User: The target is a Ferrovibrio sp. protein containing an antitoxin Xre/MbcA/ParS toxin-binding domain, and the binder is a nanobody.

The target sequence, possibly a single domain, is: MEFLQETVDILGGRTVFHRRFDTPRQFDQAVRQGLPATSIASLQLGYGIRPQSILPDSTWKRRQKAGRLSPDESDKAVRIGHVLALARHVLGDDAMVRSFLNHPHPELAGDQPVNAILSEIGAREVEAILWRIFYGLPA

The starting nanobody is: EVQLVESGGGLVQTGGSLRLSCTASGSISRFFGMGWYRQVPGTQYELVAGIHSSGITKYEDSVKGRFTISRDNAKNTLYLQMNSLKPEDTGMYYCAGIPKENFDLSWGQGTQVTVSS

Predicted structure:
Amino acid sequence: MEFLQETVDILGGRTVFHRRFDTPRQFDQAVRQGLPATSIASLQLGYGIRPQSILPDSTWKRRQKAGRLSPDESDKAVRIGHVLALARHVLGDDAMVRSFLNHPHPELAGDQPVNAILSEIGAREVEAILWRIFYGLPA
Amino acid sequence: EVQLVESGGGLVQTGGSLRLSCTASGSISRFFGMGWYRQVPGTQYELVAGIHSSGITKYEDSVKGRFTISRDNAKNTLYLQMNSLKPEDTGMYYCAGIPKENFDLSWGQGTQVTVSS
């Protein structure tokens, strides 16, 4: 997985995970066991992505109390984190990433990337946009 | 608004060379990525070559090894060196870039390249 360390950092790094991940398989094992619920809080603090956009509000309250996400919720958080890691690579800093996330994009039918990355298909579309930005490619 | 202006196109024989230039009304450092595109009328635009602000490049397969894209920030210019030109390289060549201010592709007006047999 490209951008493993950036993805882990975006999800809160050592503050959230209390360990290092040296390989993608080590991180995948943690995802399958359920990531700490604070990994979603890291997405909110860093990029304004609300937990309620990732999972239903009642489910979020239970996950905060339990301290852990389900494997499926963890996988979604990692997908979002990976797109943000790519964005950081392409755009250079988090301020530019936040600006990009909130800028309506014609290739997203005028939707903002921050909303688009919440689905599997939308995340793929945002990744494609980021690679086009990286190389100066047309839509 | 940043304007991009191409120059250096023309008529050249097969096997010849041309160097295209693209200047920006502001600084080219305002772009994440820049590239050269070409179109034969009635066809889709195709990427010829792209370059990220980090220096990483990408080339369309048919031009790889013959064309070289480069940026010169001091001269505020994007270049495309075209060697070993073929008739199929004939087309209108456009400079394009993704400005930091809006994330949308900005285009120049184009410069014609015609390669004769």

Where is the site?

Expert: It spans helix and loop residues in two stretches of the target, His89 to Pro106 and Arg132 to Ala139. All structures here, and all verdicts on whether an edit helps binding, are computed rather than measured. Numbering runs sequentially along each chain, without an antibody scheme. Each variant is built on and compared with the reference, meaning the best design so far.

User: Is the K100S variant predicted to improve on the starting nanobody?

Expert: No, it is a predicted step backward. The edit replaces a long, positive lysine in the binder's CDR3 loop with a small, polar serine. Neither design can be placed reliably on the target, so contacts cannot explain the result.

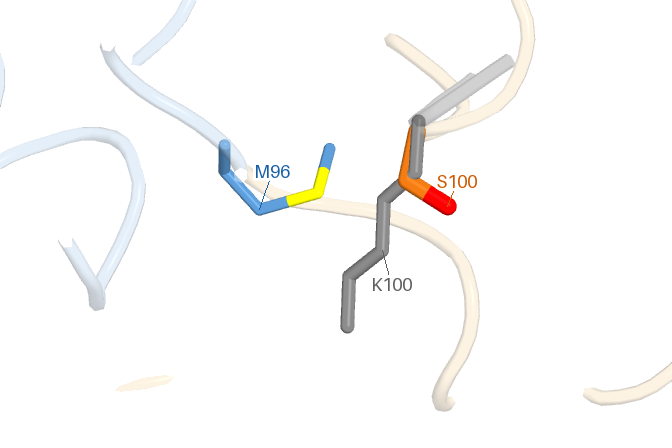
K100S is shown near target Met96, with the old side chain gray, the new one orange and the target's residues blue. In every panel, a dashed line is a polar contact in that particular model; the text counts only contacts that most of the models share.

User: Would M34D with K100M count as affinity-maturing?

Expert: No, the pair erodes predicted affinity. Binder position 34, in CDR1, usually faces the nanobody's core, where aspartate could be costly, while CDR3 loses a positive charge. The binding arrangement stays uncertain, and neither edit can be singled out.

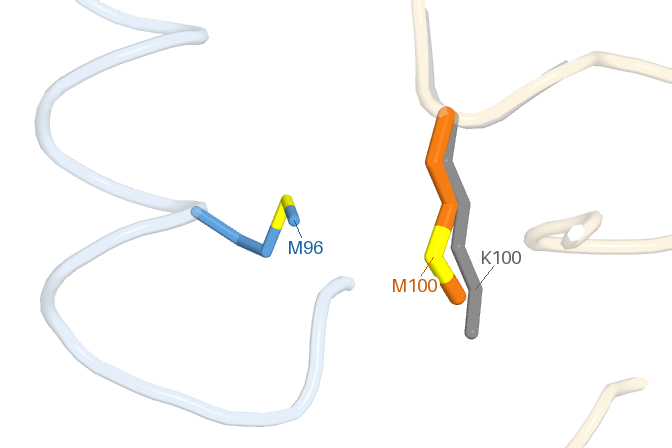
K100M is shown with target Met96.

User: Does F103L weaken the interaction?

Expert: Yes, the modelled interaction weakens. Leucine keeps this CDR3 position hydrophobic but is smaller and has no aromatic ring. That lost surface may matter, though there is no dependable structure to confirm it.

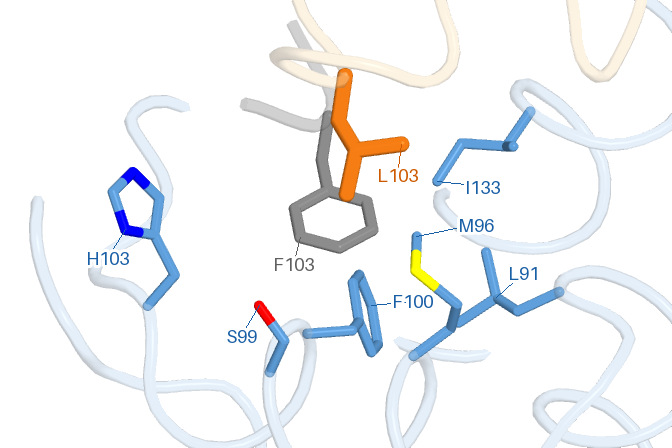
F103L is shown among target Leu91, Met96, Ser99, Phe100, His103 and Ile133.

User: What do G33D and K100H together do to binding?

Expert: Binding is expected to become weaker. CDR1 gains an acidic side chain where it had none, and the CDR3 lysine becomes a shorter, mostly neutral histidine. No reliable contacts show why, and the starting design remains the reference.

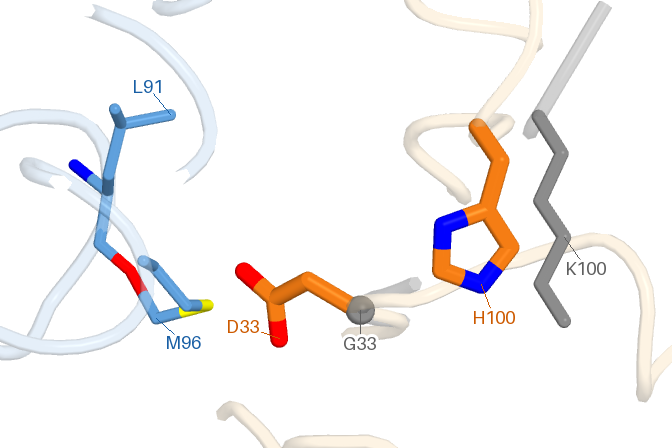
G33D and K100H are shown near target Leu91 and Met96, with the old binder laid onto the new pose.

User: Is I98S an improvement?

Expert: Yes, it is a predicted improvement and becomes the reference. With Ile98 in CDR3 the binder has no settled placement; with Ser98 it has one, and the serine rests against target Ile133. A plausible reading is that the smaller side chain lets the loop fit closer to the target.

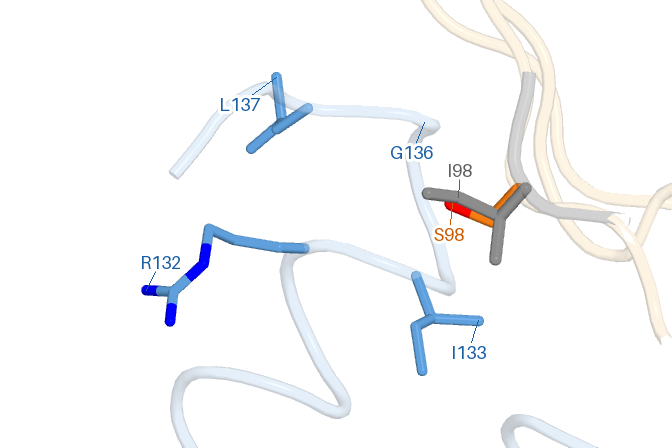
I98S is shown with target Arg132, Ile133, Gly136 and Leu137.

User: Would H52M with I56V mature affinity?

Expert: No, predicted affinity falls sharply. In the reference, both CDR2 residues lie against target Phe134, and binder His52 also hydrogen-bonds to the backbone of target Val90. The variant loses its defined placement. Methionine cannot donate that hydrogen bond, and valine offers less hydrophobic surface, so either edit could contribute.

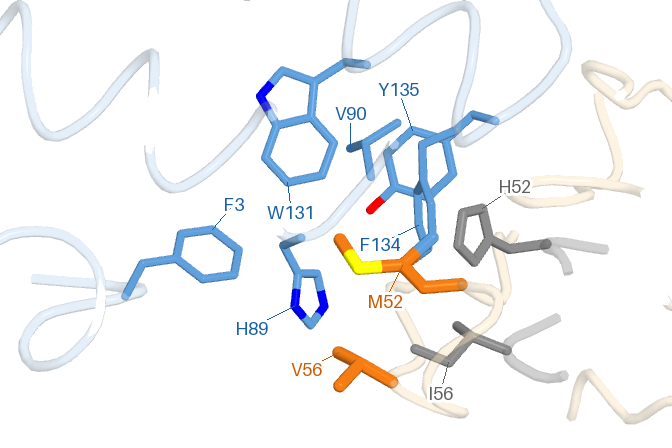
H52M and I56V are shown with target residues including His89, Val90, Phe134 and Tyr135.

User: Does D104E weaken the interaction?

Expert: No, the modelled interaction tightens, and D104E joins I98S in the reference. Binder Asp104, in CDR3, sits near target Glu107, another negative charge. Glu104 instead leans on target Pro106. Its extra methylene probably lets the charge move away while adding contact with the proline ring.

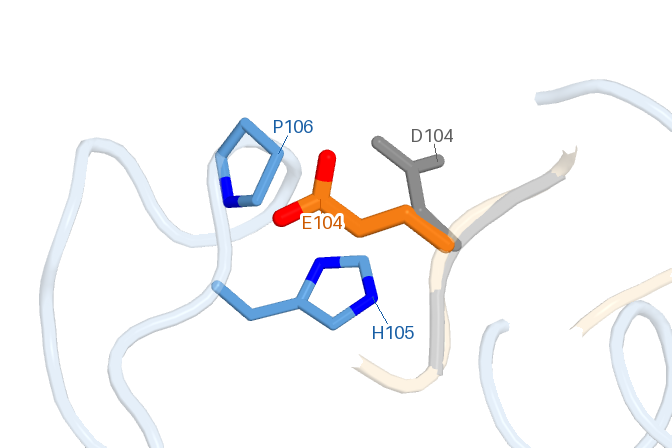
D104E is shown beside target His105 and Pro106.

User: What follows from combining N102S and L105R?

Expert: Predicted binding becomes weaker, so neither CDR3 edit is kept. Binder residue 102 only grazes target His103, before and after. Binder Leu105 lies along target Gly136, Leu137 and Pro138; Arg105 still touches Gly136 and Pro138, and hydrogen-bonds to the backbones of Gly136 and Leu137. Binder Phe103 also gains contact with target Ile133. These apparent gains leave the decline unexplained.

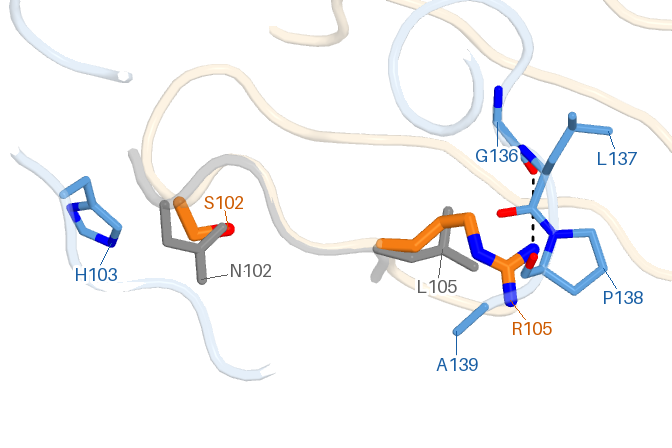
L105R and N102S are shown with target His103 and Gly136 through Ala139.

User: Does E101H with F103E improve on the reference?

Expert: No, it is a large predicted step backward. In the reference CDR3, Glu101 merely brushes target His103, whereas Phe103 nestles among target Leu91, Ser99, Phe100 and His103, its backbone hydrogen-bonded to target His105. The variant has no trustworthy placement. Putting a charge into that largely hydrophobic patch is a likely cost, although the edits are not separated.

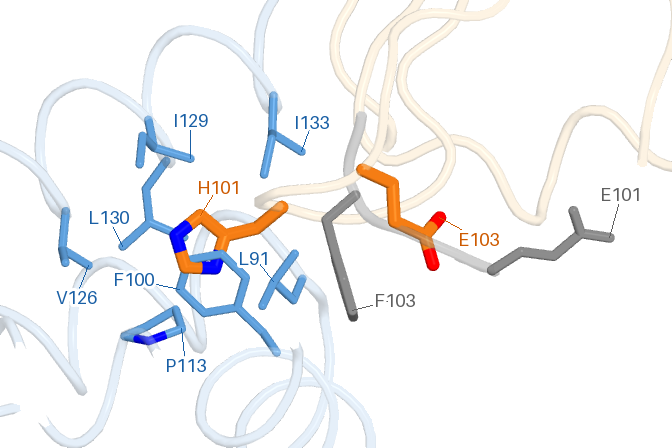
F103E and E101H are shown with target residues including Leu91, Phe100 and Ile133, with the variant laid onto the earlier design's pose.

User: Is G35N an affinity-maturing edit?

Expert: No, predicted affinity stays about flat, and the reference stands. Binder Gly35, in CDR1, skims target Tyr135 and Gly136, while Asn35 hydrogen-bonds to the Gly136 backbone. Binder Phe103 gains contact with target Ile133, but binder Gly33 loses its backbone hydrogen bond to that residue. Binder Tyr37 and Leu105 also lose their packing against target Pro138 and Gly136, respectively. The gains and losses may cancel.

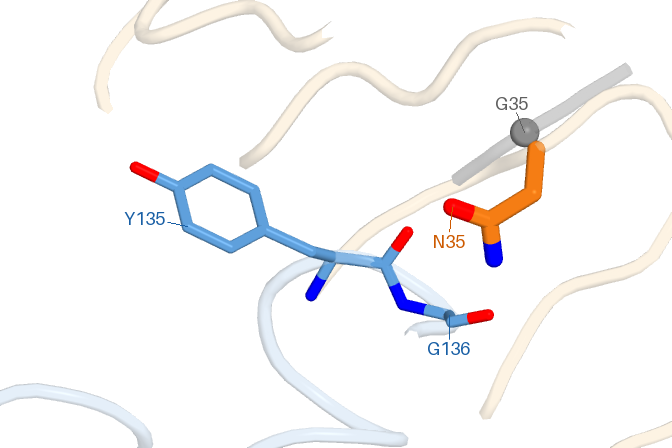
G35N is shown beside target Tyr135 and Gly136.

User: Does F103Q loosen the interaction?

Expert: Yes, the predicted interaction is far weaker. Binder Phe103 sits against target Leu91, Ser99, Phe100 and His103, and with glutamine no clear binding arrangement survives. Glutamine is polar but neutral, so charge is not needed to disrupt this position. Since leucine also fares worse in the starting design, the patch seems to favor a large aromatic ring.

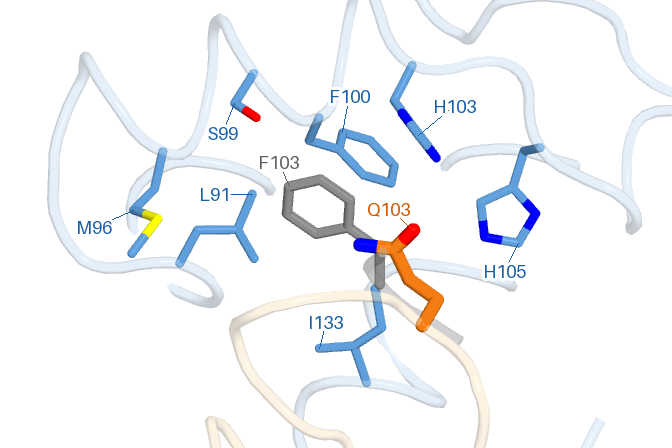
F103Q is shown among target Leu91, Met96, Ser99, Phe100, His103, His105 and Ile133.

User: What consequence does G35N with L105R have?

Expert: Predicted binding becomes stronger, and both edits enter the reference. Binder Asn35 here only skims target Tyr135 and Gly136, as glycine does. Binder position 105 trades leucine's contacts with target Gly136 through Pro138 for contact with target Arg132, and binder Tyr37 loses contact with target Pro138.

Because G35N alone is neutral, L105R appears to supply the gain, at least alongside Asn35. Two nearby positive charges would ordinarily repel, but arginines can stack their flat ends, which might offset that cost.

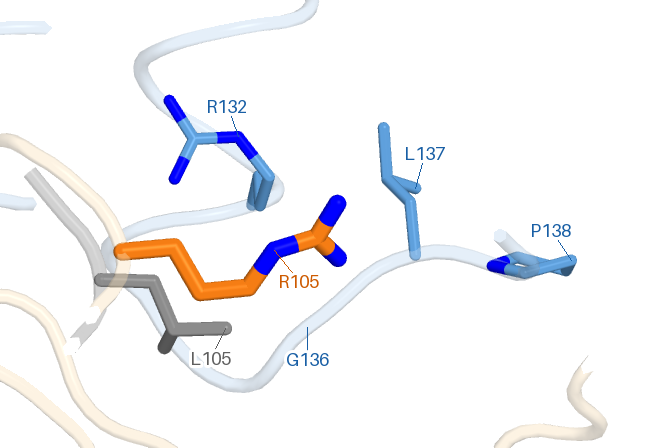
L105R is shown with target Arg132, Gly136, Leu137 and Pro138.

User: Is N102S alone an improvement on this reference?

Expert: No, it is a large predicted setback. Binder Asn102 now rests against target His103, which the shorter serine scarcely reaches. Binder Arg105 gains a hydrogen bond to the backbone of target Leu137, evidently without compensating. This suggests that asparagine's reach matters, and that N102S may also account for the decline in its earlier pairing with L105R.

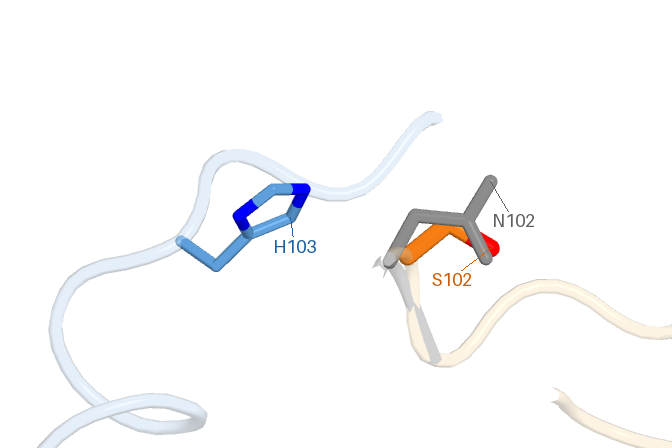
N102S is shown beside target His103.

User: Would G33R with S98R mature affinity?

Expert: No, computed affinity drops steeply. Both original binder residues meet target Ile133: Gly33 through a hydrogen bond between backbones, and Ser98 through close contact. With two arginines, the binder's placement becomes uncertain. They probably crowd this close approach, though their separate effects are unknown.

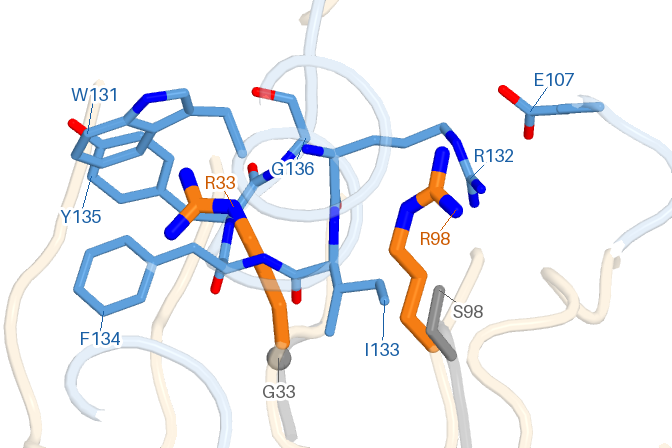
G33R and S98R are shown with target Glu107 and Trp131 through Gly136, with the variant laid onto the earlier design's pose.

User: Does S98P weaken the interaction?

Expert: Yes, the modelled interaction weakens greatly. Binder Ser98 touches target Ile133, whereas the proline variant cannot be positioned with confidence. Proline restricts the backbone and removes its amide hydrogen, which may distort the base of CDR3. Being compact is apparently not enough here.

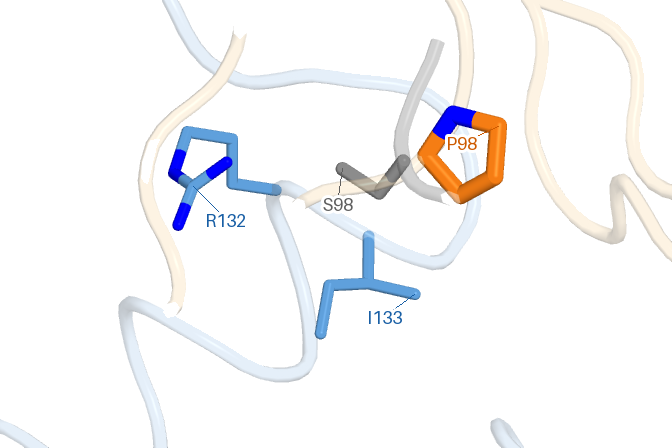
S98P is shown near target Arg132 and Ile133, with the variant laid onto the earlier design's pose.

User: How does E104S with R105F affect binding?

Expert: Binding is predicted to become much weaker. Binder Glu104 lies against target His105 and Pro106, while Ser104 holds no lasting target contact. Binder Phe105 keeps the contact with target Arg132, adds target Gly136 and removes the pairing of like charges. Losing glutamate's reach could explain the decline, but the phenylalanine may share the responsibility.

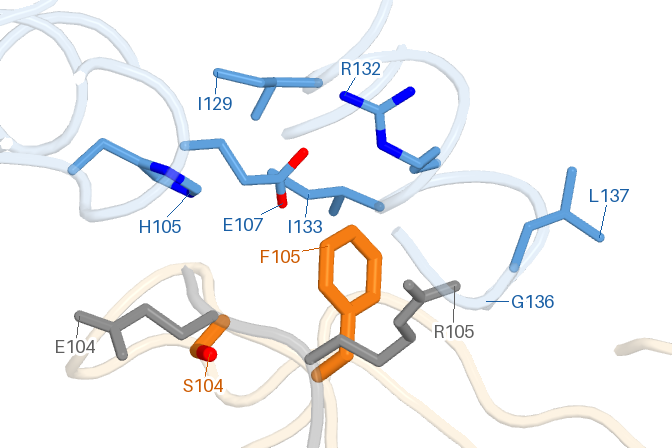
R105F and E104S are shown with target residues including His105, Glu107, Arg132 and Gly136.

User: Which design comes out best overall?

Expert: The one carrying G35N, I98S, D104E and L105R. It is predicted to bind far better than the starting nanobody, with moderate confidence in its modelled interface.

Its sequence is: EVQLVESGGGLVQTGGSLRLSCTASGSISRFFGMNWYRQVPGTQYELVAGIHSSGITKYEDSVKGRFTISRDNAKNTLYLQMNSLKPEDTGMYYCAGSPKENFERSWGQGTQVTVSS

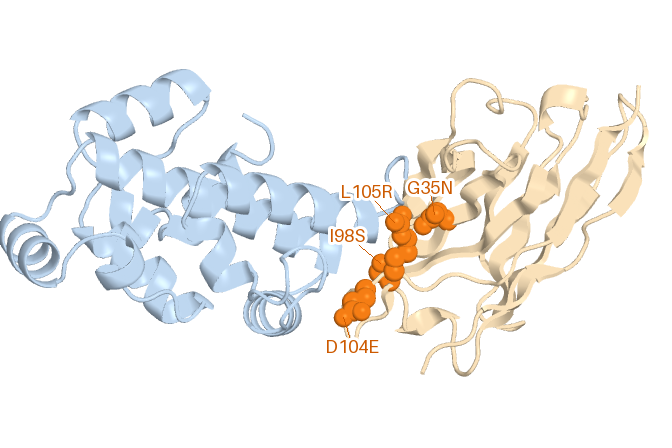
The whole final complex is shown with the target pale blue, the binder pale orange and the side chains that differ from the start as orange spheres.

User: What does this target want from a binder?

Expert: The predictions favor an aromatic anchor in CDR3: binder Phe103, set among target Leu91, Met96, Ser99, Phe100 and His103. Beside it they favor polar side chains with enough reach, namely Asn102 against target His103, Glu104 against target His105 and Pro106, and Arg105, accompanied by Asn35, against target Arg132. Binder Lys100 touches target Met96, and no variant replacing it fares as well.

Near target Ile133, they favor small binder residues, Gly33 and Ser98. In CDR2, His52 and Ile56 cover target Phe134, with His52 also hydrogen-bonding to the target backbone. Binder Lys58 and framework residues Tyr37, Tyr45 and Leu47 meet the target's tail from Tyr135 to Ala139, though no edit tests them.

The predictions argue against polar or smaller replacements for binder Phe103, shortening residues 102 or 104, bulk around positions 33 and 98, proline at 98, and replacing His52 and Ile56 together. They also caution against trusting an added hydrogen bond alone, since several variants gain one without any rise in predicted affinity.